Side-chain replacements in a minibinder against an Actinomycetaceae O-methyltransferase

An arginine projecting from a β-strand marks the site considered here on an O-methyltransferase from Actinomycetaceae. A 66-residue minibinder lays one of its own strands alongside that strand and reaches the helices nearby. All structures are computed, and every statement about binding is a prediction from a modeled interface rather than a measurement.

Target sequence: MADFVQAWAYAEEAVAEPEEIARARDLASEFGIKTISPASGNFLRLFIGAAGVRSAVEIGTGTGVSGLYLIGDGDLTLTTIDLDAEAQHYARDFFKAAGARAGKVRLINGASADILPRLATGSYDFVLLDGNPLEAEGDAAESLRLLRPGGTLVVAHALLGGKVADPARREDDVVSTRNLIKRLAQTEGIETSLLPVGDGLFIARVGGR

Starting binder: MSRRRRRVVFARRDGDIASARITDGDVPITVSQFVDDDVPDDDAFDAAAEALDDLGYDEVEFEEVD

Folding the sequences together gives this model.
Amino acid sequence: MADFVQAWAYAEEAVAEPEEIARARDLASEFGIKTISPASGNFLRLFIGAAGVRSAVEIGTGTGVSGLYLIGDGDLTLTTIDLDAEAQHYARDFFKAAGARAGKVRLINGASADILPRLATGSYDFVLLDGNPLEAEGDAAESLRLLRPGGTLVVAHALLGGKVADPARREDDVVSTRNLIKRLAQTEGIETSLLPVGDGLFIARVGGR
Amino acid sequence: MSRRRRRVVFARRDGDIASARITDGDVPITVSQFVDDDVPDDDAFDAAAEALDDLGYDEVEFEEVD
């Protein structure tokens, strides 16, 4: 059992994080902004390449950590949404430094509940929920509408420090996350996997095999 | 066909960032995107207006801000 903690840390340290992502992560830490882990981010980058994802939505821009992993070196275009305008200001700089150009990234400052309904049905390959867990059920429902058949929804921080796995933990964010995972896993036509990488990645594939 | 409320949009350019802001509803919405430095300001403001149109704001009055 002790070897799992060491193996987990080893896997995180095995990721050679690009300089711009490491800088964005350091700034997120200064702001108290929660970020996906290097292993989680690098997995998503590889997944996007393998799955041929070309259009993505992200809830939770932060300072750009997850968005930078999503855009990687590929042709992906990103719409990223956050209420935190100050963090997004720095995210713009990090996206630029990583080579983002016209048409690559659309940053939207606003509430996901206001923005997601305005986005076009069936127009995206991939959605990442990396924002407020208390809004995740609503965000997930809208995300399912946004995704093309065979598209992927990912919920970051799906384990909340392991609390999601403990049925005695009844904090509102924990219950909300646990309920979302359960509901998606029981939905016909949706295939799911919960990965214990970082603070958990929950992956739901819509309308495909 | 449902119409969105018309709103005054404040557009801004800061180098290679074009932004447009709308105050429809309780929480202001700002869209920002990259534009090439050699793109004229009028085209950059048109791009910002198009980004709002993509969010379904059908009748947007465009105002330039400093």

Initially, binder T30 and S32, in strand 3, form backbone hydrogen bonds with target N109 and L107. Binder I29 rests on target I115, and binder V31 on target R106 and I108. Binder F34 sits among target R92, F95, K96, A100, R101 and V105. Outside this strand, binder D16 forms a salt bridge with target K96, binder L55 contacts target I108 and R118, and binder Y57 hydrogen-bonds to that same arginine. Each step makes replacements in the template, meaning the best binder so far.

Step 1. The sequence containing D to M at position 36 is predicted to bind more loosely than the template. Binder D36, in a loop, grazes target A102, whereas methionine finds no lasting contact. So slight a contact explains little, but a charged residue may suit this loop better than a hydrophobic one. D36 stays.

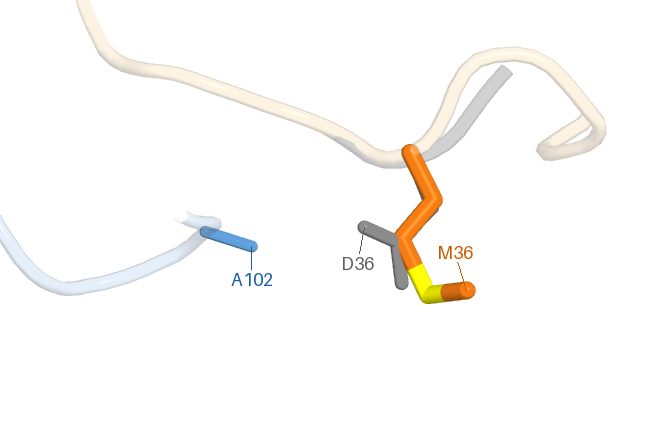
D to M at position 36 near target A102, with the old side chain gray, the new one orange and target residues blue. The close-ups each come from a single predicted structure, whose polar contacts are dashed; only those that persist from model to model count as bonds in the text.

Step 2. In terms of predicted binding, R to E at position 21 with V to E at position 39 is neither a gain nor a loss. These positions, in strand 2 and a loop, make no persistent target contact before or after, which probably explains why the added negative charge is tolerated. Neither replacement is kept.

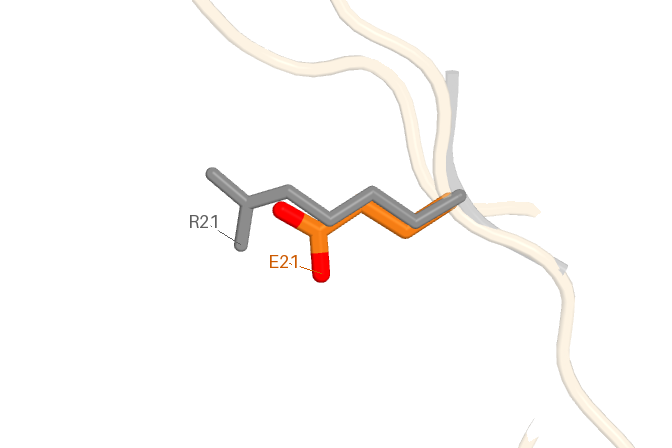
R to E at position 21, with no target residue close enough to draw.

Step 3. With P to V at position 28, modeled binding is probably tighter than the template's. Either residue only brushes target N109 and G110, but neighboring binder V27 now packs against target D114. Valine favors extended conformations and has the backbone NH that proline lacks, so it may make strand 3 more regular. This variant becomes the template.

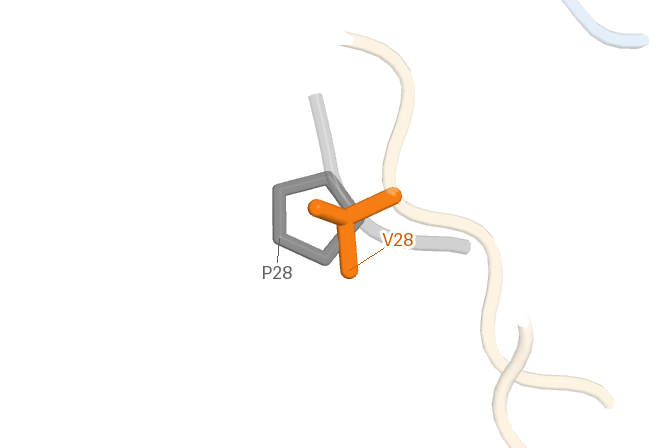
P to V at position 28, with no target residue near enough to show.

Step 4. For the variant with Y to D at position 57, computed binding is on par with the template's. This loop position loses its hydrogen bond and packing with target R118, and binder L55 also stops packing there. Meanwhile binder L52 reaches that arginine, and the backbone of binder A51 hydrogen-bonds to target R106. These changes may offset each other, and Y57 is retained.

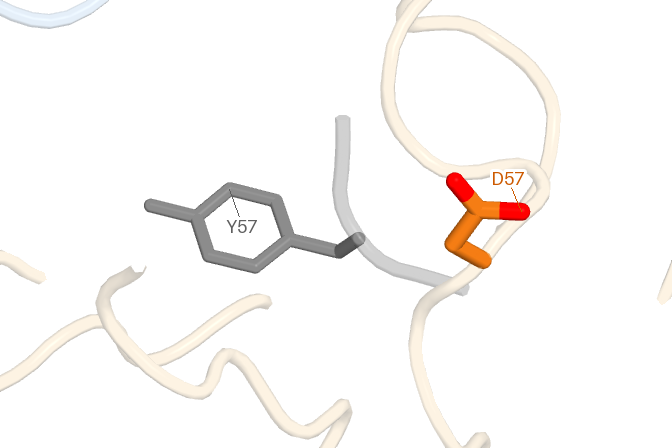
Y to D at position 57, with the old binder laid onto the new pose and no target residue within drawing range.

Step 5. In the presence of S to Y at position 32, predicted binding appears unaffected. Tyrosine preserves the backbone bond from strand 3 to target L107 and adds packing against target R92 and L107. The extra contact brings no evident advantage, and the template stands.

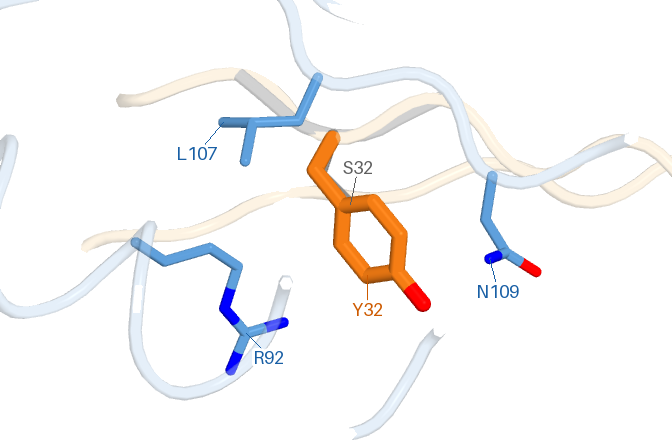
S to Y at position 32, with target R92, L107 and N109.

Step 6. As a result of A to G at position 51, predicted affinity increases. This helix 1 position makes only glancing contact with target R106 in both forms, so the contacts do not explain the gain. Glycine usually costs helix stability, but removing the methyl group might give the arginine more room beside the backbone. G51 is carried forward.

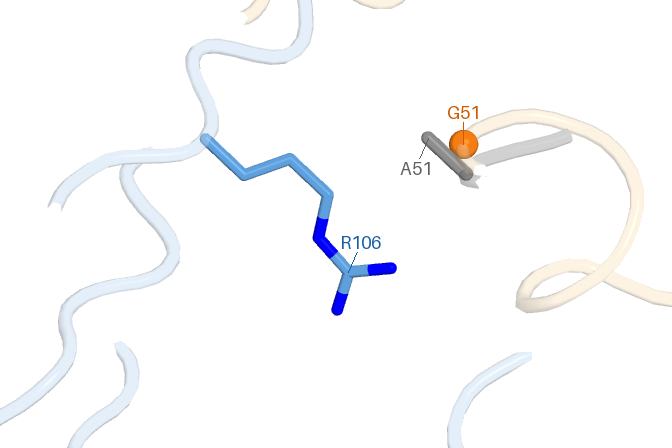
A to G at position 51, beside target R106.

Step 7. The sequence containing I to V at position 17 and D to E at position 54 is expected to bind as tightly as the template. In strand 2, valine lies against target R92 as isoleucine does. In helix 1, the longer acid keeps the salt bridge to target R106. Both replacements conserve the existing chemistry, and neither is adopted.

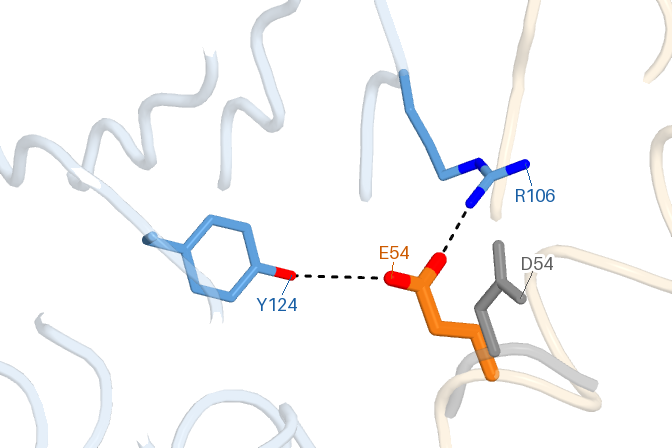
D to E at position 54, with target R106 and Y124.

Step 8. In terms of modeled binding, S to T at position 32 is a setback relative to the template. The backbone bond to target L107 survives, but a salt bridge between binder D14 and target R92 disappears. Bulk alone is an unlikely cause, since tyrosine is tolerated in step 5; threonine may instead disturb the arginine in this particular template. The replacement is dropped.

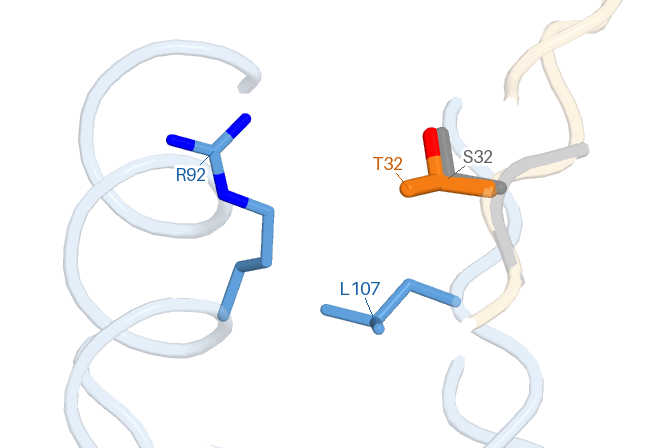
S to T at position 32, with target R92 and L107.

Step 9. With D to I at position 36, binding is predicted to be far looser than the template's. The aspartate lightly touches target R101 and A102, while the variant cannot be placed reliably on the target, leaving its contacts unknown. Together with step 1, this suggests that hydrophobic residues suit the loop poorly, perhaps because aspartate supports its shape or complements the nearby arginine. D36 remains.

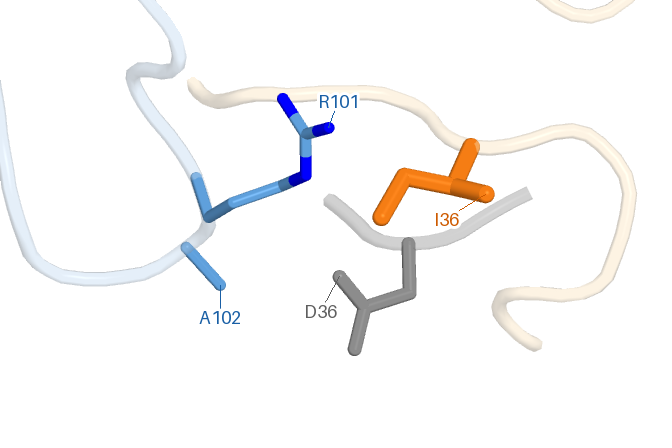
D to I at position 36, with the variant laid onto the earlier design's pose beside target R101 and A102.

Step 10. For the variant with V to I at position 27, predicted binding matches the template's. Both β-branched side chains reach from strand 3 to target D114, and the extra carbon seems to add nothing. V27 is retained.

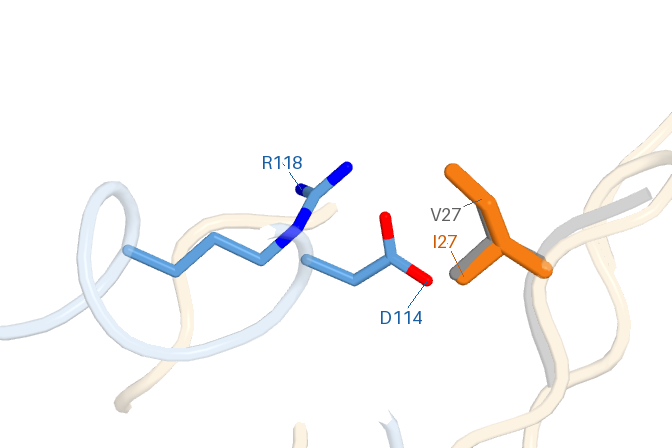
V to I at position 27, with target D114 and R118.

Step 11. In the presence of I to V at position 17 alone, computed binding appears unchanged. The shorter side chain still meets target R92. Elsewhere, binder D24 loses its salt bridge to target R118 without apparent cost. The template keeps I17.

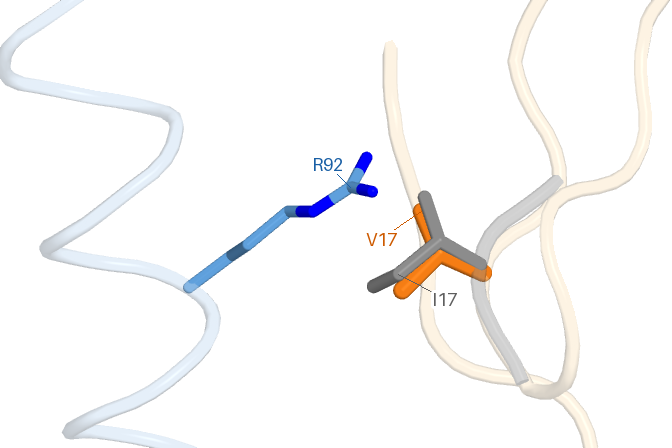
I to V at position 17, beside target R92.

Step 12. As a result of Q to V at position 33, modeled affinity rises. Glutamine only skims target V105 and R106, whereas valine packs against the arginine. A compact β-branched residue plausibly steadies strand 3 while offering a nonpolar surface to the arginine's aliphatic stem. V33 enters the template.

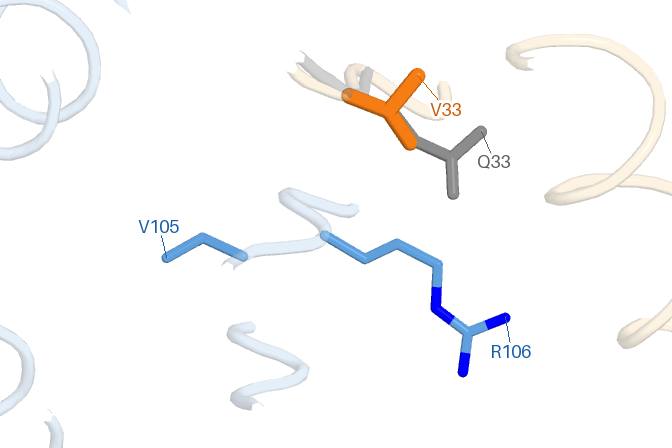
Q to V at position 33, with target V105 and R106.

Step 13. The sequence containing I to V at position 17, now alongside binder V33, is predicted to bind with unchanged tightness. Contact with target R92 persists, again suggesting that isoleucine's extra carbon is dispensable. The template stays as it is.

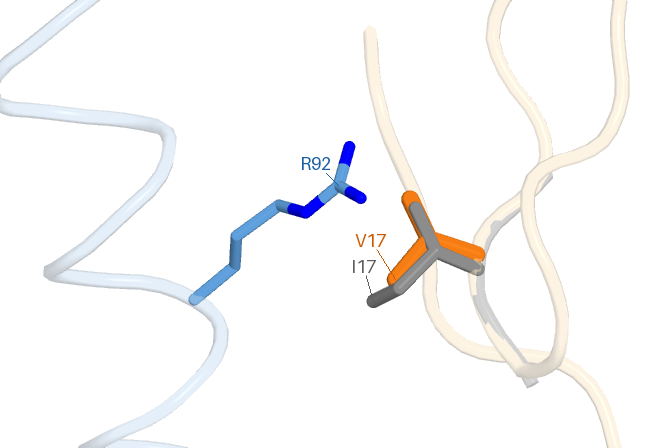
I to V at position 17, shown with target R92.

Step 14. In terms of expected binding, S to T at position 32 neither helps nor harms the current template. Both residues keep the backbone bond to target L107. The contrast with step 8 suggests that threonine's effect depends on its surroundings, which now include binder V33. The replacement is not taken up.

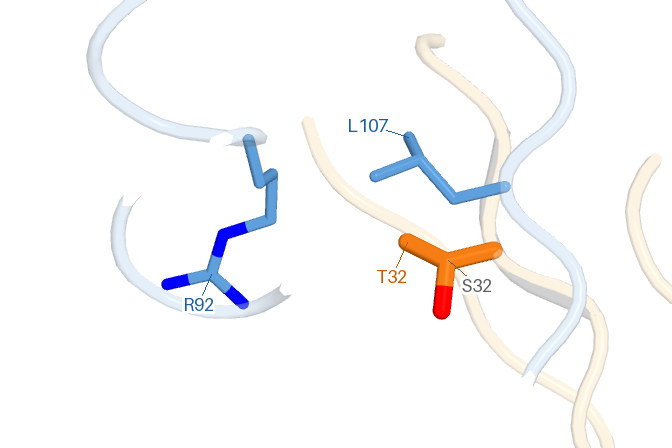
S to T at position 32, near target R92 and L107.

Step 15. With I to V at position 17 and V to I at position 27, modeled binding is probably indistinguishable from the template's. The two positions still contact target R92 and D114, respectively. These replacements are as neutral together as apart, and neither is kept.

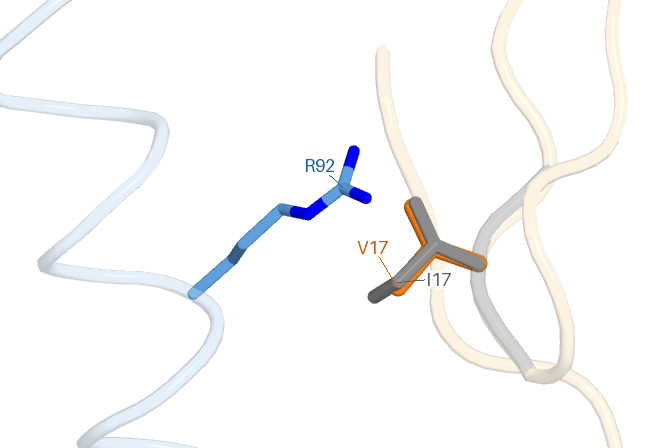
I to V at position 17, next to target R92.

Step 16. For the variant with I to V at position 17 and S to T at position 32, computed binding is level with the template's. Binder V17 maintains the packing against target R92, and binder T32 the backbone bond to target L107. Neither gains a partner, and the template is unchanged.

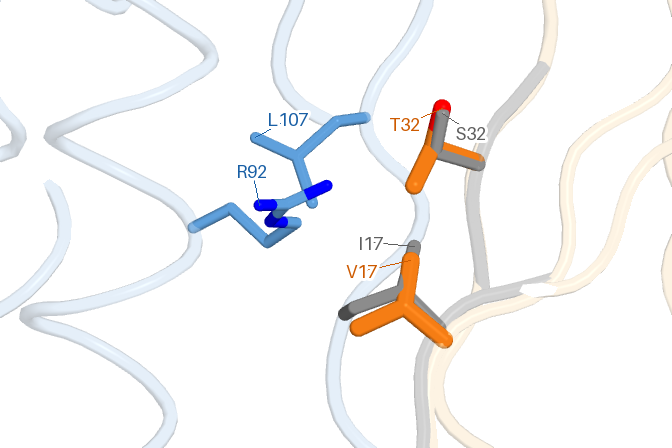
S to T at position 32 and I to V at position 17, with target R92 and L107.

Step 17. In the presence of S to T at position 32 and F to I at position 62, predicted binding appears enhanced. Binder T32 keeps the backbone bond to target L107 and now also leans on target R92. The backbone of binder G51 gains a hydrogen bond to target R106, while binder L55 loses its packing against target I108. Position 62, in strand 4, has no stable target contact in either form. Because T32 alone is neutral on this template, I62 may act indirectly through the binder's fold, although it is not tested alone. Both replacements are kept.

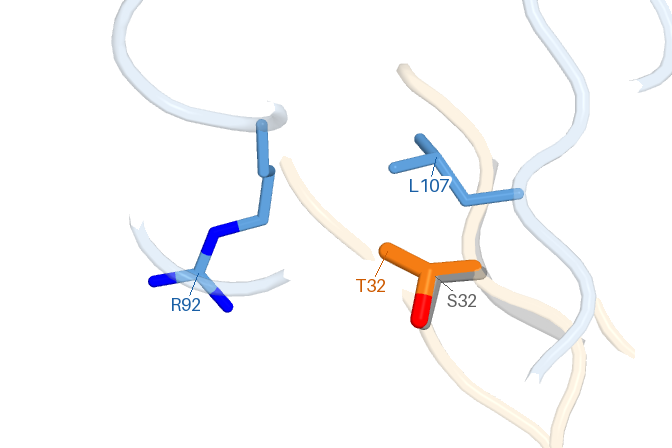
S to T at position 32, alongside target R92 and L107.

The best design comes from step 17 and carries V28, T32, V33, G51 and I62. It is predicted to bind far better than the starting binder, and its interface is modeled with confidence.

Final binder: MSRRRRRVVFARRDGDIASARITDGDVVITVTVFVDDDVPDDDAFDAAAEGLDDLGYDEVEIEEVD

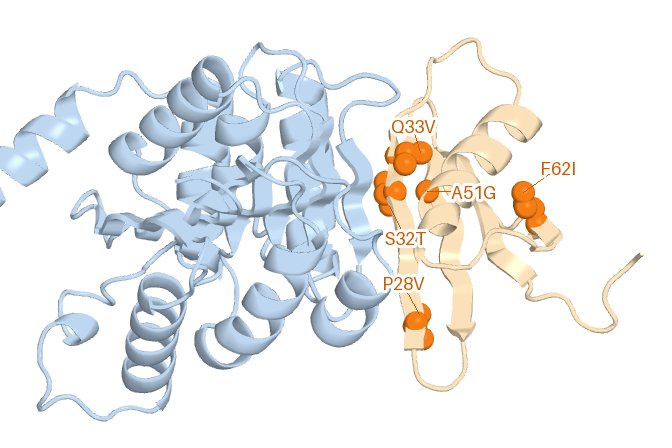
The whole final complex, with the target pale blue, the binder pale orange and side chains that differ from the start as orange spheres.

Against this target, the predictions favor a binder strand whose backbone pairs with target N109 and L107 through positions 30 and 32. Along it, they favor valine over proline at 28 and over glutamine at 33, and accept valine or isoleucine at 27. Binder I29, V31 and the aromatic F34 supply hydrophobic packing, though none is varied. Threonine at 32 depends on context and accompanies a gain only together with I62.

Around the strand, the favored design meets the target's basic residues with acids: binder D16 with target K96, binder D54 (or glutamate) with target R106, and, apparently less critically, binder D24 with target R118. Binder L55 and Y57 also engage target R118, although the tyrosine is replaceable. The predictions prefer glycine to alanine at binder position 51, beside target R106, and accept isoleucine or valine at 17, against target R92. They give no reward for extra bulk at 27 or 32, and most clearly disfavor a hydrophobic replacement of the binder's loop residue D36.